# Editing a minibinder against TsaE

The target is the tRNA threonylcarbamoyladenosine biosynthesis protein TsaE, from Gammaproteobacteria.

Target sequence: MTETHHLADEAETLAFGQVLAGRLEQGGVVYLSGDLGAGKTTLVRGILRAFGFTGRVKSPSYGLIESYELDGLTVHHLDLYRLGHGEEIEYLGLEDLFHGPTLLLIEWPEKGQGYLPAATTVIHLADRVDGGRVLSLAKPGGERREDGKGKREKGKSL

Starting binder, 83 residues: SRLTEEEVARLAAEYRRRMVAAFRRMRDRERRAAREAAARGEAKTEEGYTPEEVEEALARLWRDFQKRGARYVEELERRRRGQ

Predicted structure:
Amino acid sequence: MTETHHLADEAETLAFGQVLAGRLEQGGVVYLSGDLGAGKTTLVRGILRAFGFTGRVKSPSYGLIESYELDGLTVHHLDLYRLGHGEEIEYLGLEDLFHGPTLLLIEWPEKGQGYLPAATTVIHLADRVDGGRVLSLAKPGGERREDGKGKREKGKSL
Amino acid sequence: SRLTEEEVARLAAEYRRRMVAAFRRMRDRERRAAREAAARGEAKTEEGYTPEEVEEALARLWRDFQKRGARYVEELERRRRGQ
């Protein structure tokens, strides 16, 4: 099932991030796809603000991960834009991040295909010809390929 | 089945070689991008990072890699002990 939302500008993208936060407070894995400048980091900023973060949010492109401890929820913001090889994700140890309520927000998830934990929410942002953005939101439920472990292509360690 | 001590040593060394190689590729790639931006007279990368911020981010990434490597060795030791 797919929800579709029209977001006229940056303010509406921020506001929708705050709405999404209410759906994400128990944790999960969110894939955020879309071209550069499509509003992915703005959406993340809205989500983090709703959980009480008041600082500056920018994409963690060079360190891949930025982490936030927010009122009993740990949020990890991943940006894989500069990932050179999906196997590089293995050395981040993503499975070790799940201690208590945990939310992963992953920009450019296609760069890590086969090495990421399975998504609980998939979001795509696309520019509209007439301005603004279209946000598509789905929960993966029709695919037999759902894997709660999230390390599909790695296989068994040892 | 349990791993032998020799198997643990071999697997740990192989994992570390791949880990170090992966980090070096990522680091060199990001340093090149930062140097190219500086050559164009830009104080920050397109993502808004100063050269100092890029190095800080790479240092954190390396610490994450090392932490994962240590956990990998712990996993191998548990398999050697049958735990």
């Amino acid at each position: 099932m797919t929800e579709t939302h029209h977001l006229a500008d940056e303010a509406e993208t921020l506001a929708f991030g705050q709405v999404l936060a209410g759906r994400l407070e128990q944790g999960g894995v969110v894939y955020l796809s879309g071209d550069l400048g499509a509003g992915k980091t703005t959406l993340v900023r809205g989500i983090l603000r709703a959980f009480g973060f008041t600082g500056r949010v920018k994409s963690p492109s060079y360190g891949l991960i930025e982490s936030y401890e927010l009122d009993g929820l740990t949020v990890h913001h991943l940006d894989l834009y500069r990932l050179g090889h999906g196997e590089e994700i293995e050395y981040l140890g993503l499975e070790d991040l799940f201690h208590g309520p945990t939310l992963l927000l992953i920009e450019w998830p296609e760069k890590g295909q086969g090495y990421l934990p399975a998504a609980t929410t998939v979001i795509h942002l696309a520019d509209r010809v007439d301005g603004g953005r279209v946000l598509s939101l789905a929960k993966p439920g029709g695919e037999r390929r759902e894997d709660g472990k999230g390390k599909r292509e790695k296989g068994k360690s040892l | 089945s349990r791993l032998t001590e020799e198997e643990v040593a071999r697997l740990a060394a192989e994992y570390r070689r791949r880990m170090v190689a992966a980090f070096r590729r990522m680091r060199d790639r990001e340093r090149r991008a930062a140097r190219e931006a500086a050559a164009r007279g830009e104080a920050k990368t397109e993502e808004g990072y100063t050269p100092e911020e890029v190095e800080e981010a790479l240092a954190r990434l390396w610490r994450d890699f090392q932490k994962r490597g240590a956990r990998y060795v712990e996993e191998l030791e548990r398999r050697r002990r049958g735990q």

All structures and changes in binding described here are computed predictions, not measurements.

## Lys44Glu

For Lys44Glu, the model expects binding to fall. In the binder's loop, Lys44 has no lasting contact with the target, and glutamate only brushes target Arg56 despite their opposite charges. Elsewhere, binder Tyr15 and Arg68 lose their polar links to target Glu90, though the contacts do not show why. The starting binder remains the working design.

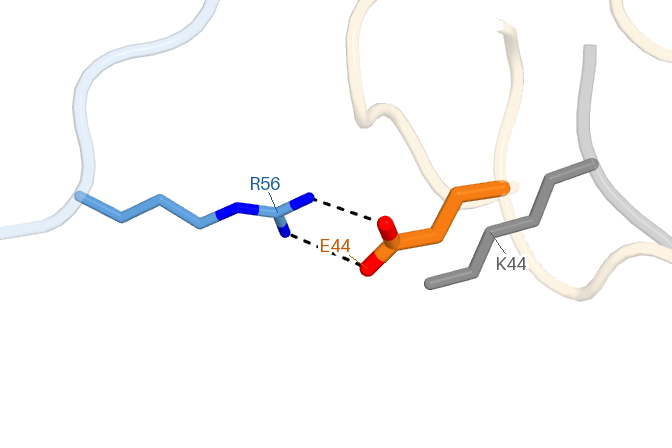
Lys44Glu near target Arg56, with the old side chain in gray, the new one in orange and target residues in blue. These views use one predicted model apiece and draw its polar contacts as dashes; only those that persist from model to model count as bonds in the text.

## Glu47Asp

With Glu47Asp, interaction with the target is predicted to be disfavoured. The loop's Glu47 lies against target Ser61 and Tyr62, hydrogen-bonds to that tyrosine and forms a salt bridge with target Arg82. Aspartate, one carbon shorter, keeps the bridge and hydrogen-bonds to Ser61 but loses the packing. Binder Leu61 also parts from target Leu64. In this setting, keeping the charge does not seem to make up for the lost fit, and the edit is dropped.

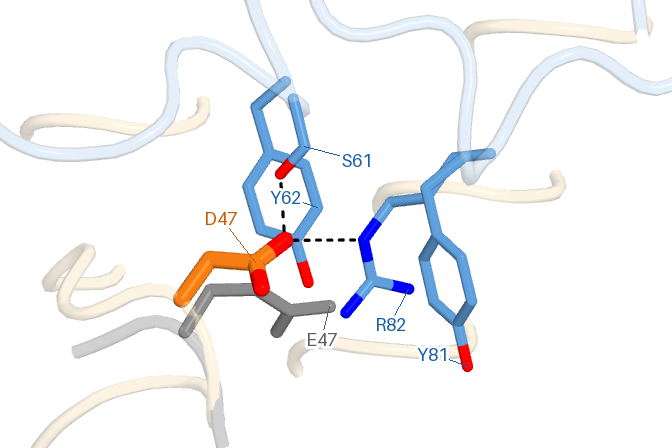
Glu47Asp with target Ser61, Tyr62 and Arg82.

## Arg29Leu

The Arg29Leu mutant is predicted to bind far more weakly than the working design. From the binder's first helix, Arg29 donates a hydrogen bond to the backbone of target Arg82 and pairs with target Glu88. Leucine can do neither and merely grazes Arg82. Binder Arg25 takes over the pairing with Glu88 without rescuing the mutant, which suggests that the backbone bond or the exact placement of the charge matters. Arg29 stays.

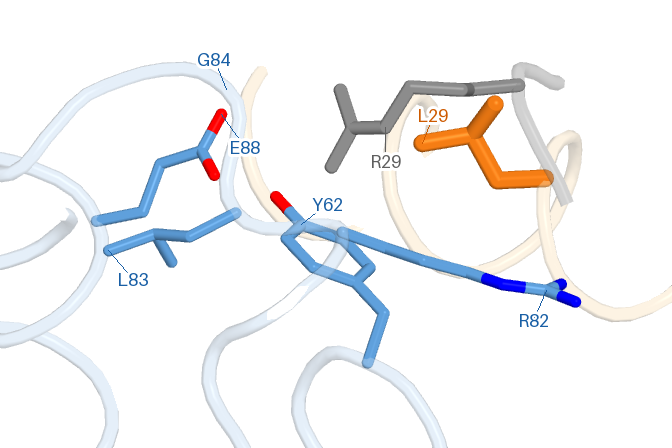
Arg29Leu with target Arg82 and Glu88.

## Tyr15Ile

The binder with Tyr15Ile is expected to bind much less avidly than the working design. Tyr15, in the first helix, rests against target Glu90 and Tyr91 and hydrogen-bonds to Glu90. Isoleucine lacks both the broad ring and the hydroxyl, so it may cover this patch poorly. The model cannot place the mutant reliably, which leaves its contacts unknown. Tyr15 is retained.

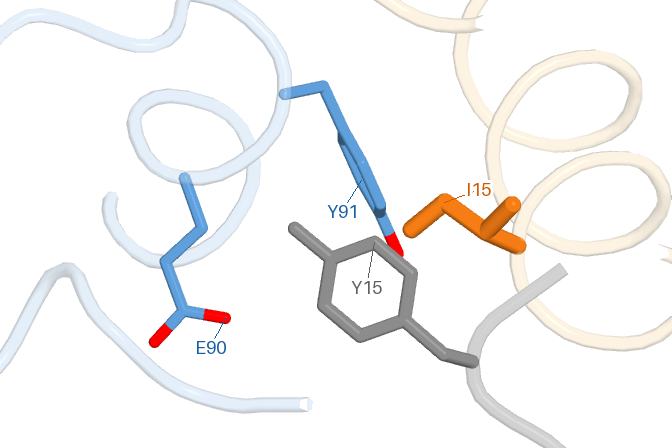
Tyr15Ile with target Glu90 and Tyr91.

## Glu30Phe/Glu47Met/Glu53His/Leu61Asn

For Glu30Phe/Glu47Met/Glu53His/Leu61Asn, the model expects binding to fall steeply. In the working design, Glu30 in the first helix and Glu47 in the loop both touch target Tyr62 and pair with target Arg82. In the second helix, Glu53 pairs with target Lys58, while Leu61 sits against target Gly63 and Leu64.

Stripping these acids from a positively charged surface is a plausible cause. However, the mutant has no trustworthy bound structure, and no single edit can be blamed. All are discarded.

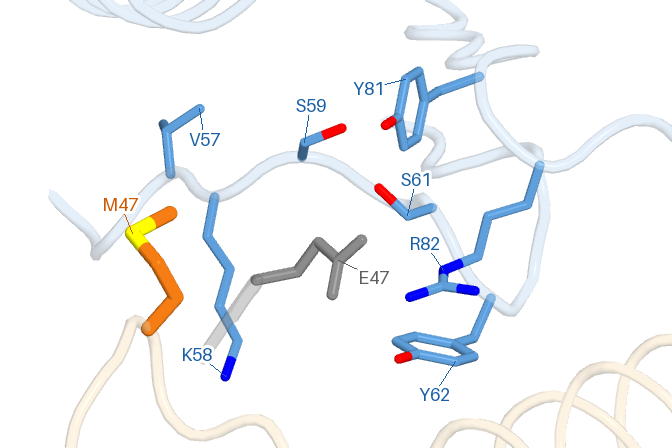
Glu47Met, with the mutant laid onto the earlier design's pose, near target Ser61, Tyr62 and Arg82.

## Leu11Val

Under Leu11Val, the modelled interaction is disfavoured. Neither residue at this first-helix position makes steady contact with the target, so the contacts do not explain the result. Valine generally suits helices less well than leucine, and an effect on the binder's own fold is possible. Leu11 stays.

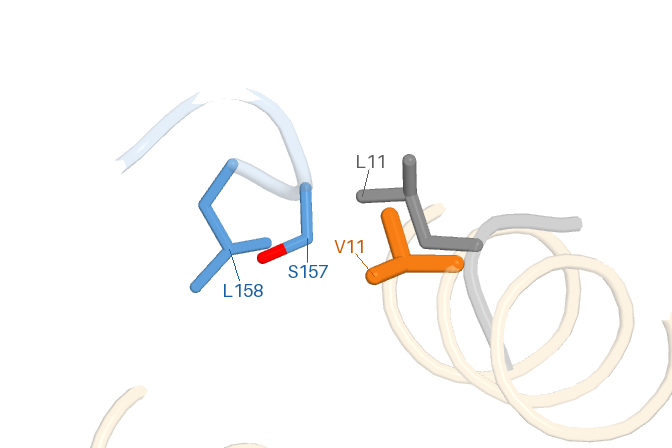
Leu11Val with target Ser157 and Leu158.

## Arg68Tyr

The Arg68Tyr mutant has a far weaker predicted affinity than the working design. Arg68 reaches from the second helix to lie against target Tyr91 and Gly93, forming salt bridges with target Glu90 and Glu95. A rigid, neutral tyrosine cannot make such bridges, which probably accounts for the loss, although the mutant's placement is too uncertain to inspect. Arg68 is kept.

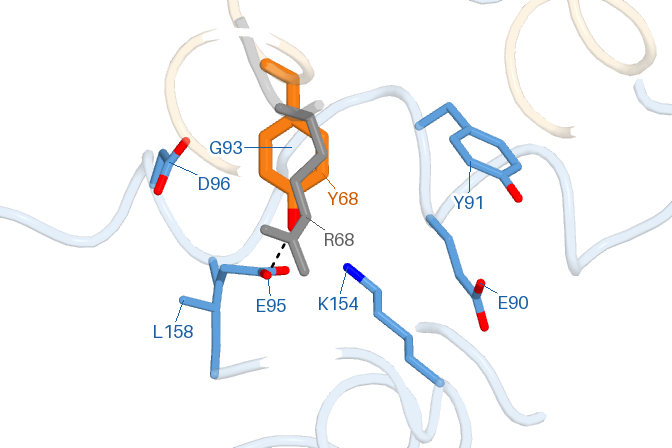
Arg68Tyr with target Glu90, Tyr91, Gly93 and Glu95.

## Glu30Val

The binder with Glu30Val is expected to bind about as avidly as the working design. Valine gives up the glutamate's packing and salt bridge with target Arg82 but still presses on target Tyr62. Binder Arg29 gains contact with target Gly84, while binder Tyr15 and Arg68 lose their polar links to target Glu90. The acid at position 30 thus appears dispensable, but with no gain the edit is not adopted.

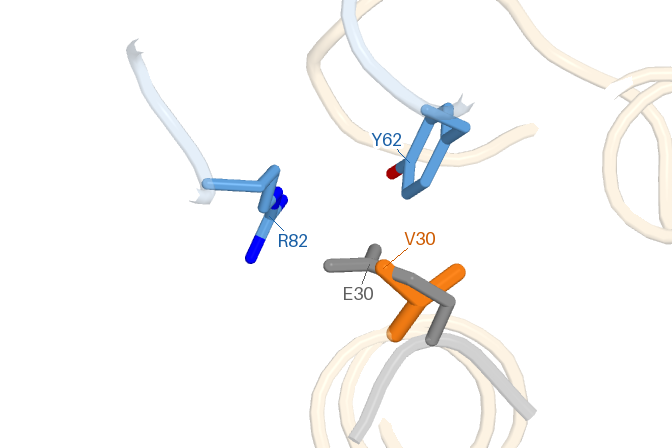
Glu30Val with target Tyr62 and Arg82.

## Ala33Tyr

For Ala33Tyr, the model expects binding to rise. Ala33, in the first helix, hardly reaches target Arg82, whereas tyrosine packs against it. An aromatic ring is a good partner for arginine's flat, charged tip, and the added contact seems to outweigh a lost salt bridge between binder Arg60 and target Glu66. This mutant becomes the working design.

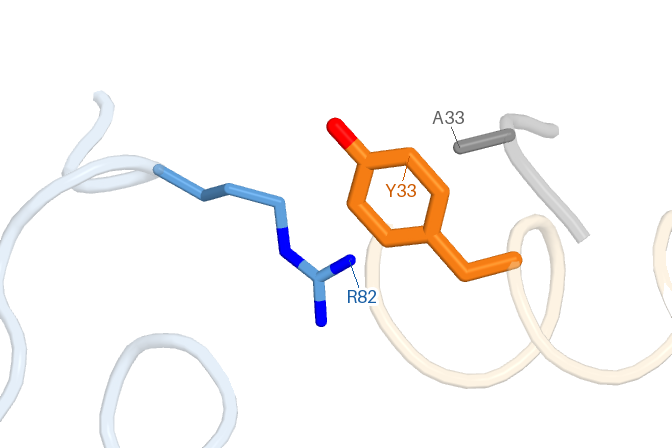
Ala33Tyr with target Arg82.

## Lys44Glu

With Lys44Glu added to the Tyr33 design, interaction is predicted to be disfavoured. Lys44 now sits near target Arg56, so reversing its charge might look helpful, but the glutamate finds no stable partner. As before, binder Tyr15 and Arg68 lose contacts with target Glu90, for no evident reason. Removing an apparent repulsion does not guarantee a gain, and Lys44 stays.

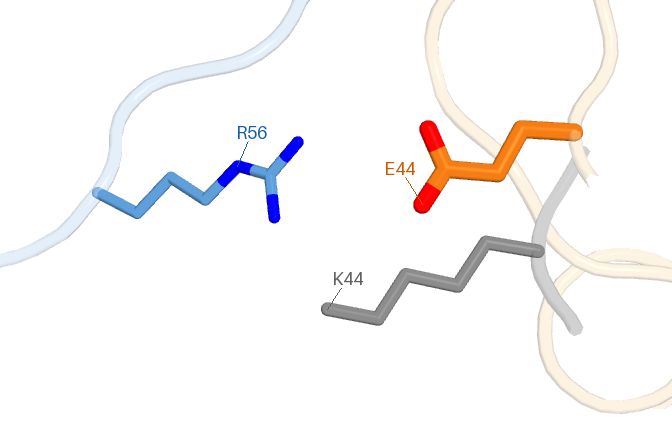
Lys44Glu with target Arg56.

## Arg16Glu/Glu47Asp/Leu61Thr/Asp64Leu

The Arg16Glu/Glu47Asp/Leu61Thr/Asp64Leu mutant is predicted to bind more strongly than the working design. In the second helix, Thr61 gives up leucine's contact with target Leu64 but stays against target Gly63 and hydrogen-bonds to its backbone. Binder Leu64 packs on target Ile65, which the aspartate only skimmed.

Position 16, in the first helix, stays clear of the target. In the loop, Asp47 trades the glutamate's contacts with target Ser61 and Arg82 for glancing ones with target Arg56 and Lys58. Elsewhere, binder Glu30 hydrogen-bonds to the target Gly63 backbone, and binder Arg60 regains target Glu66.

The second-helix edits offer a plausible explanation, especially as Glu47Asp alone was unfavourable, but neither is tested separately. All four are carried forward.

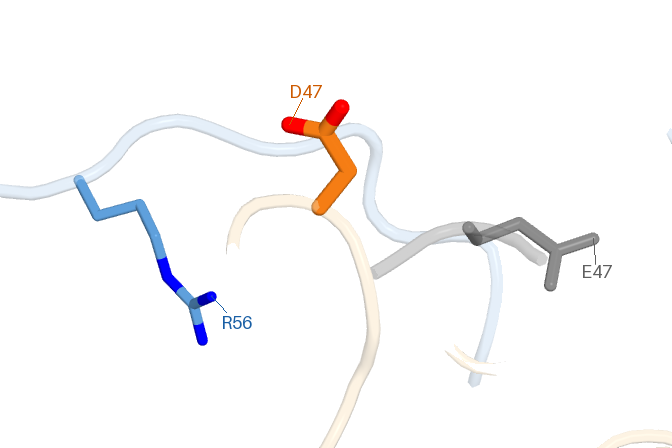
Glu47Asp near target Arg56, with the old binder laid onto the new pose.

## Glu30Val

The binder with Glu30Val is now expected to bind more avidly than the working design. Valine keeps the contact with target Tyr62 and loses the hydrogen bond to target Gly63. Around it, binder Met26 settles against Gly63, binder Thr45 hydrogen-bonds to Tyr62, and binder Arg25 pairs with target Glu87. Binder Tyr15 and Arg68 lose their polar links to target Glu90, so those are apparently not essential.

The same edit was neutral earlier. One possible difference is that this time the glutamate has no salt bridge with target Arg82 to surrender. Val30 joins the working design.

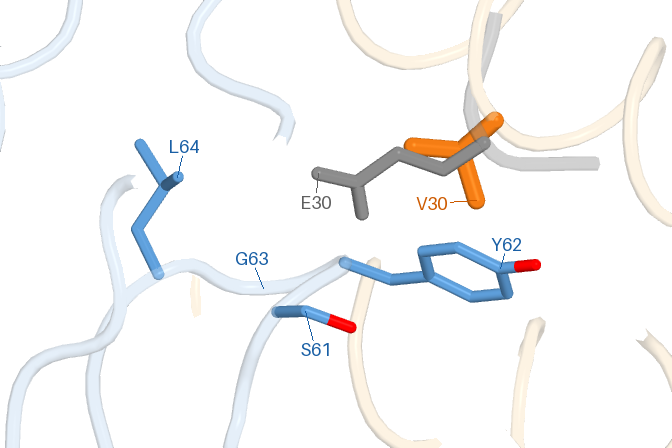
Glu30Val with target Tyr62 and Gly63.

## Glu53Gln

For Glu53Gln, the model expects binding to fall. Glu53, in the second helix, forms salt bridges with target Arg56 and Lys58. Glutamine has nearly the same shape but no charge, and only brushes Lys58, which points to charge as the useful feature. Binder Thr45 and Tyr49 also lose hydrogen bonds to target Tyr62 and Ser61, respectively, and restored links to target Glu90 do not compensate. Glu53 stays.

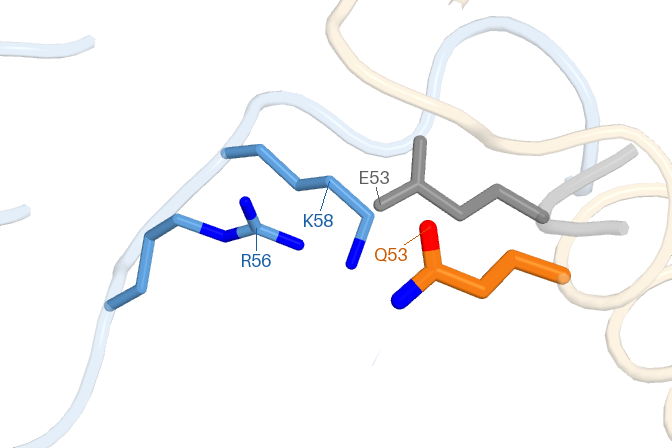
Glu53Gln with target Arg56 and Lys58.

## Arg71Lys

Under Arg71Lys, the predicted interaction is essentially unaffected. Arg71, late in the second helix, lies against target Asp96, while lysine keeps the charge but makes only slight contact. Binder Tyr33 and Asp47 gain contacts with target Arg82. Close packing at position 71 seems to matter little, and the working design is unchanged.

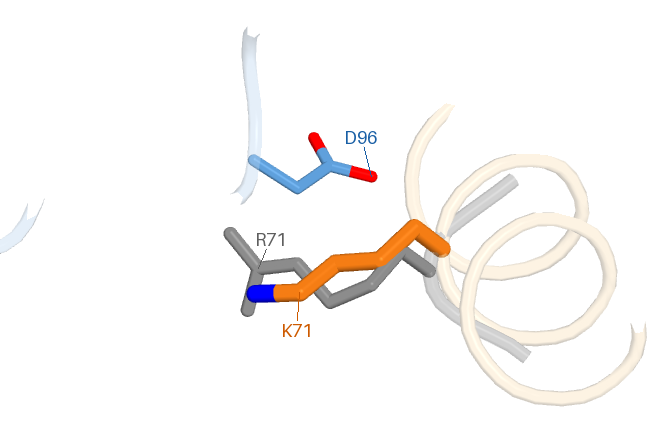
Arg71Lys with target Asp96.

## Met26Leu/Tyr33Ala/Asp47Glu/Leu64Asp

The Met26Leu/Tyr33Ala/Asp47Glu/Leu64Asp mutant is predicted to bind more weakly than the working design. In the first helix, Leu26 still touches target Leu64 but lacks methionine's contacts with target Gly63 and Glu88. Ala33 gives up the ring's packing against target Tyr62 and Arg82.

In the working design, Asp47 by now hydrogen-bonds to target Ser61, touches Tyr62 and pairs with Arg82, and glutamate keeps the latter two roles. Binder position 64 makes only marginal contact with either side chain. Lost first-helix packing is a reasonable suspect, given the earlier benefit of Tyr33, but the effects cannot be separated. None of these edits is kept.

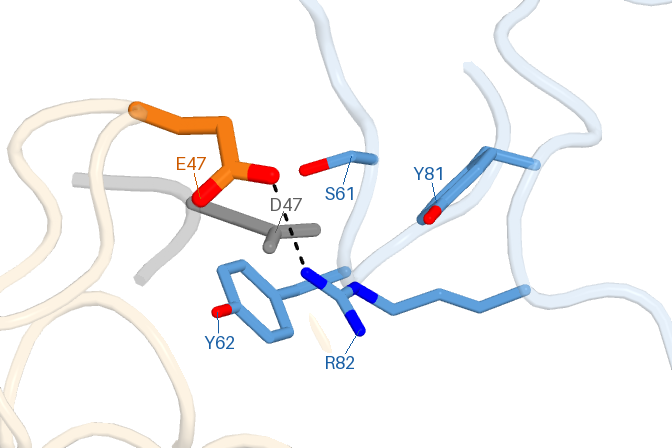
Asp47Glu with target Ser61, Tyr62 and Arg82.

## The final design

The best design carries Arg16Glu/Glu30Val/Ala33Tyr/Glu47Asp/Leu61Thr/Asp64Leu. It is predicted to bind far better than the starting binder, and its interface is modelled with confidence.

Final sequence: SRLTEEEVARLAAEYERRMVAAFRRMRDRVRRYAREAAARGEAKTEDGYTPEEVEEALARTWRLFQKRGARYVEELERRRRGQ

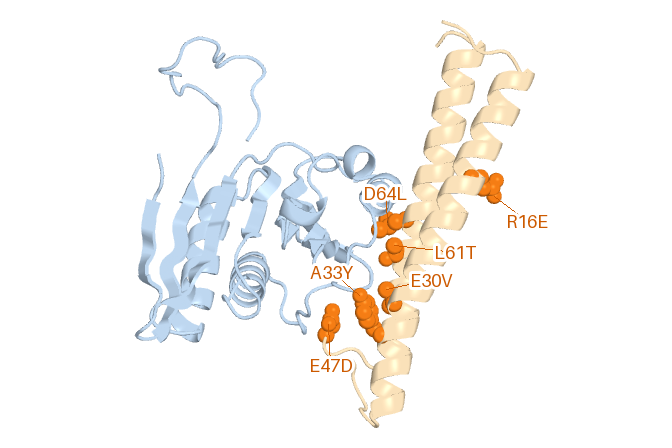
The whole final complex, with the target in pale blue, the binder in pale orange and side chains that differ from the start as orange spheres.

## What TsaE wants from a binder

The predictions favour close packing around two target tyrosines. Target Tyr62 is enclosed by binder Val30, Tyr33, Thr45, Asp47, Tyr49 and Val54, with the aromatic ring at 33 also covering target Arg82. Target Tyr91 is met by binder Tyr15, Met19, Ala22, Phe65 and Arg68. Between these patches, binder Met26 and Thr61 engage target Gly63, though neither is tested alone.

They also favour well-placed charges: arginine at binder position 29 for target Glu88 and the Arg82 backbone, arginine at 68 for target Glu95 and Asp96, and glutamate at 53 for target Arg56 and Lys58. An acid at 47 pairs with target Arg82, and its preferred length may depend on its neighbours. Position 71 tolerates lysine.

The models argue against neutralising positions 29, 53 or 68, or replacing the ring at 15 with isoleucine. Valine at 11 and glutamate at 44 are also best avoided, even though neither position is closely engaged with the target.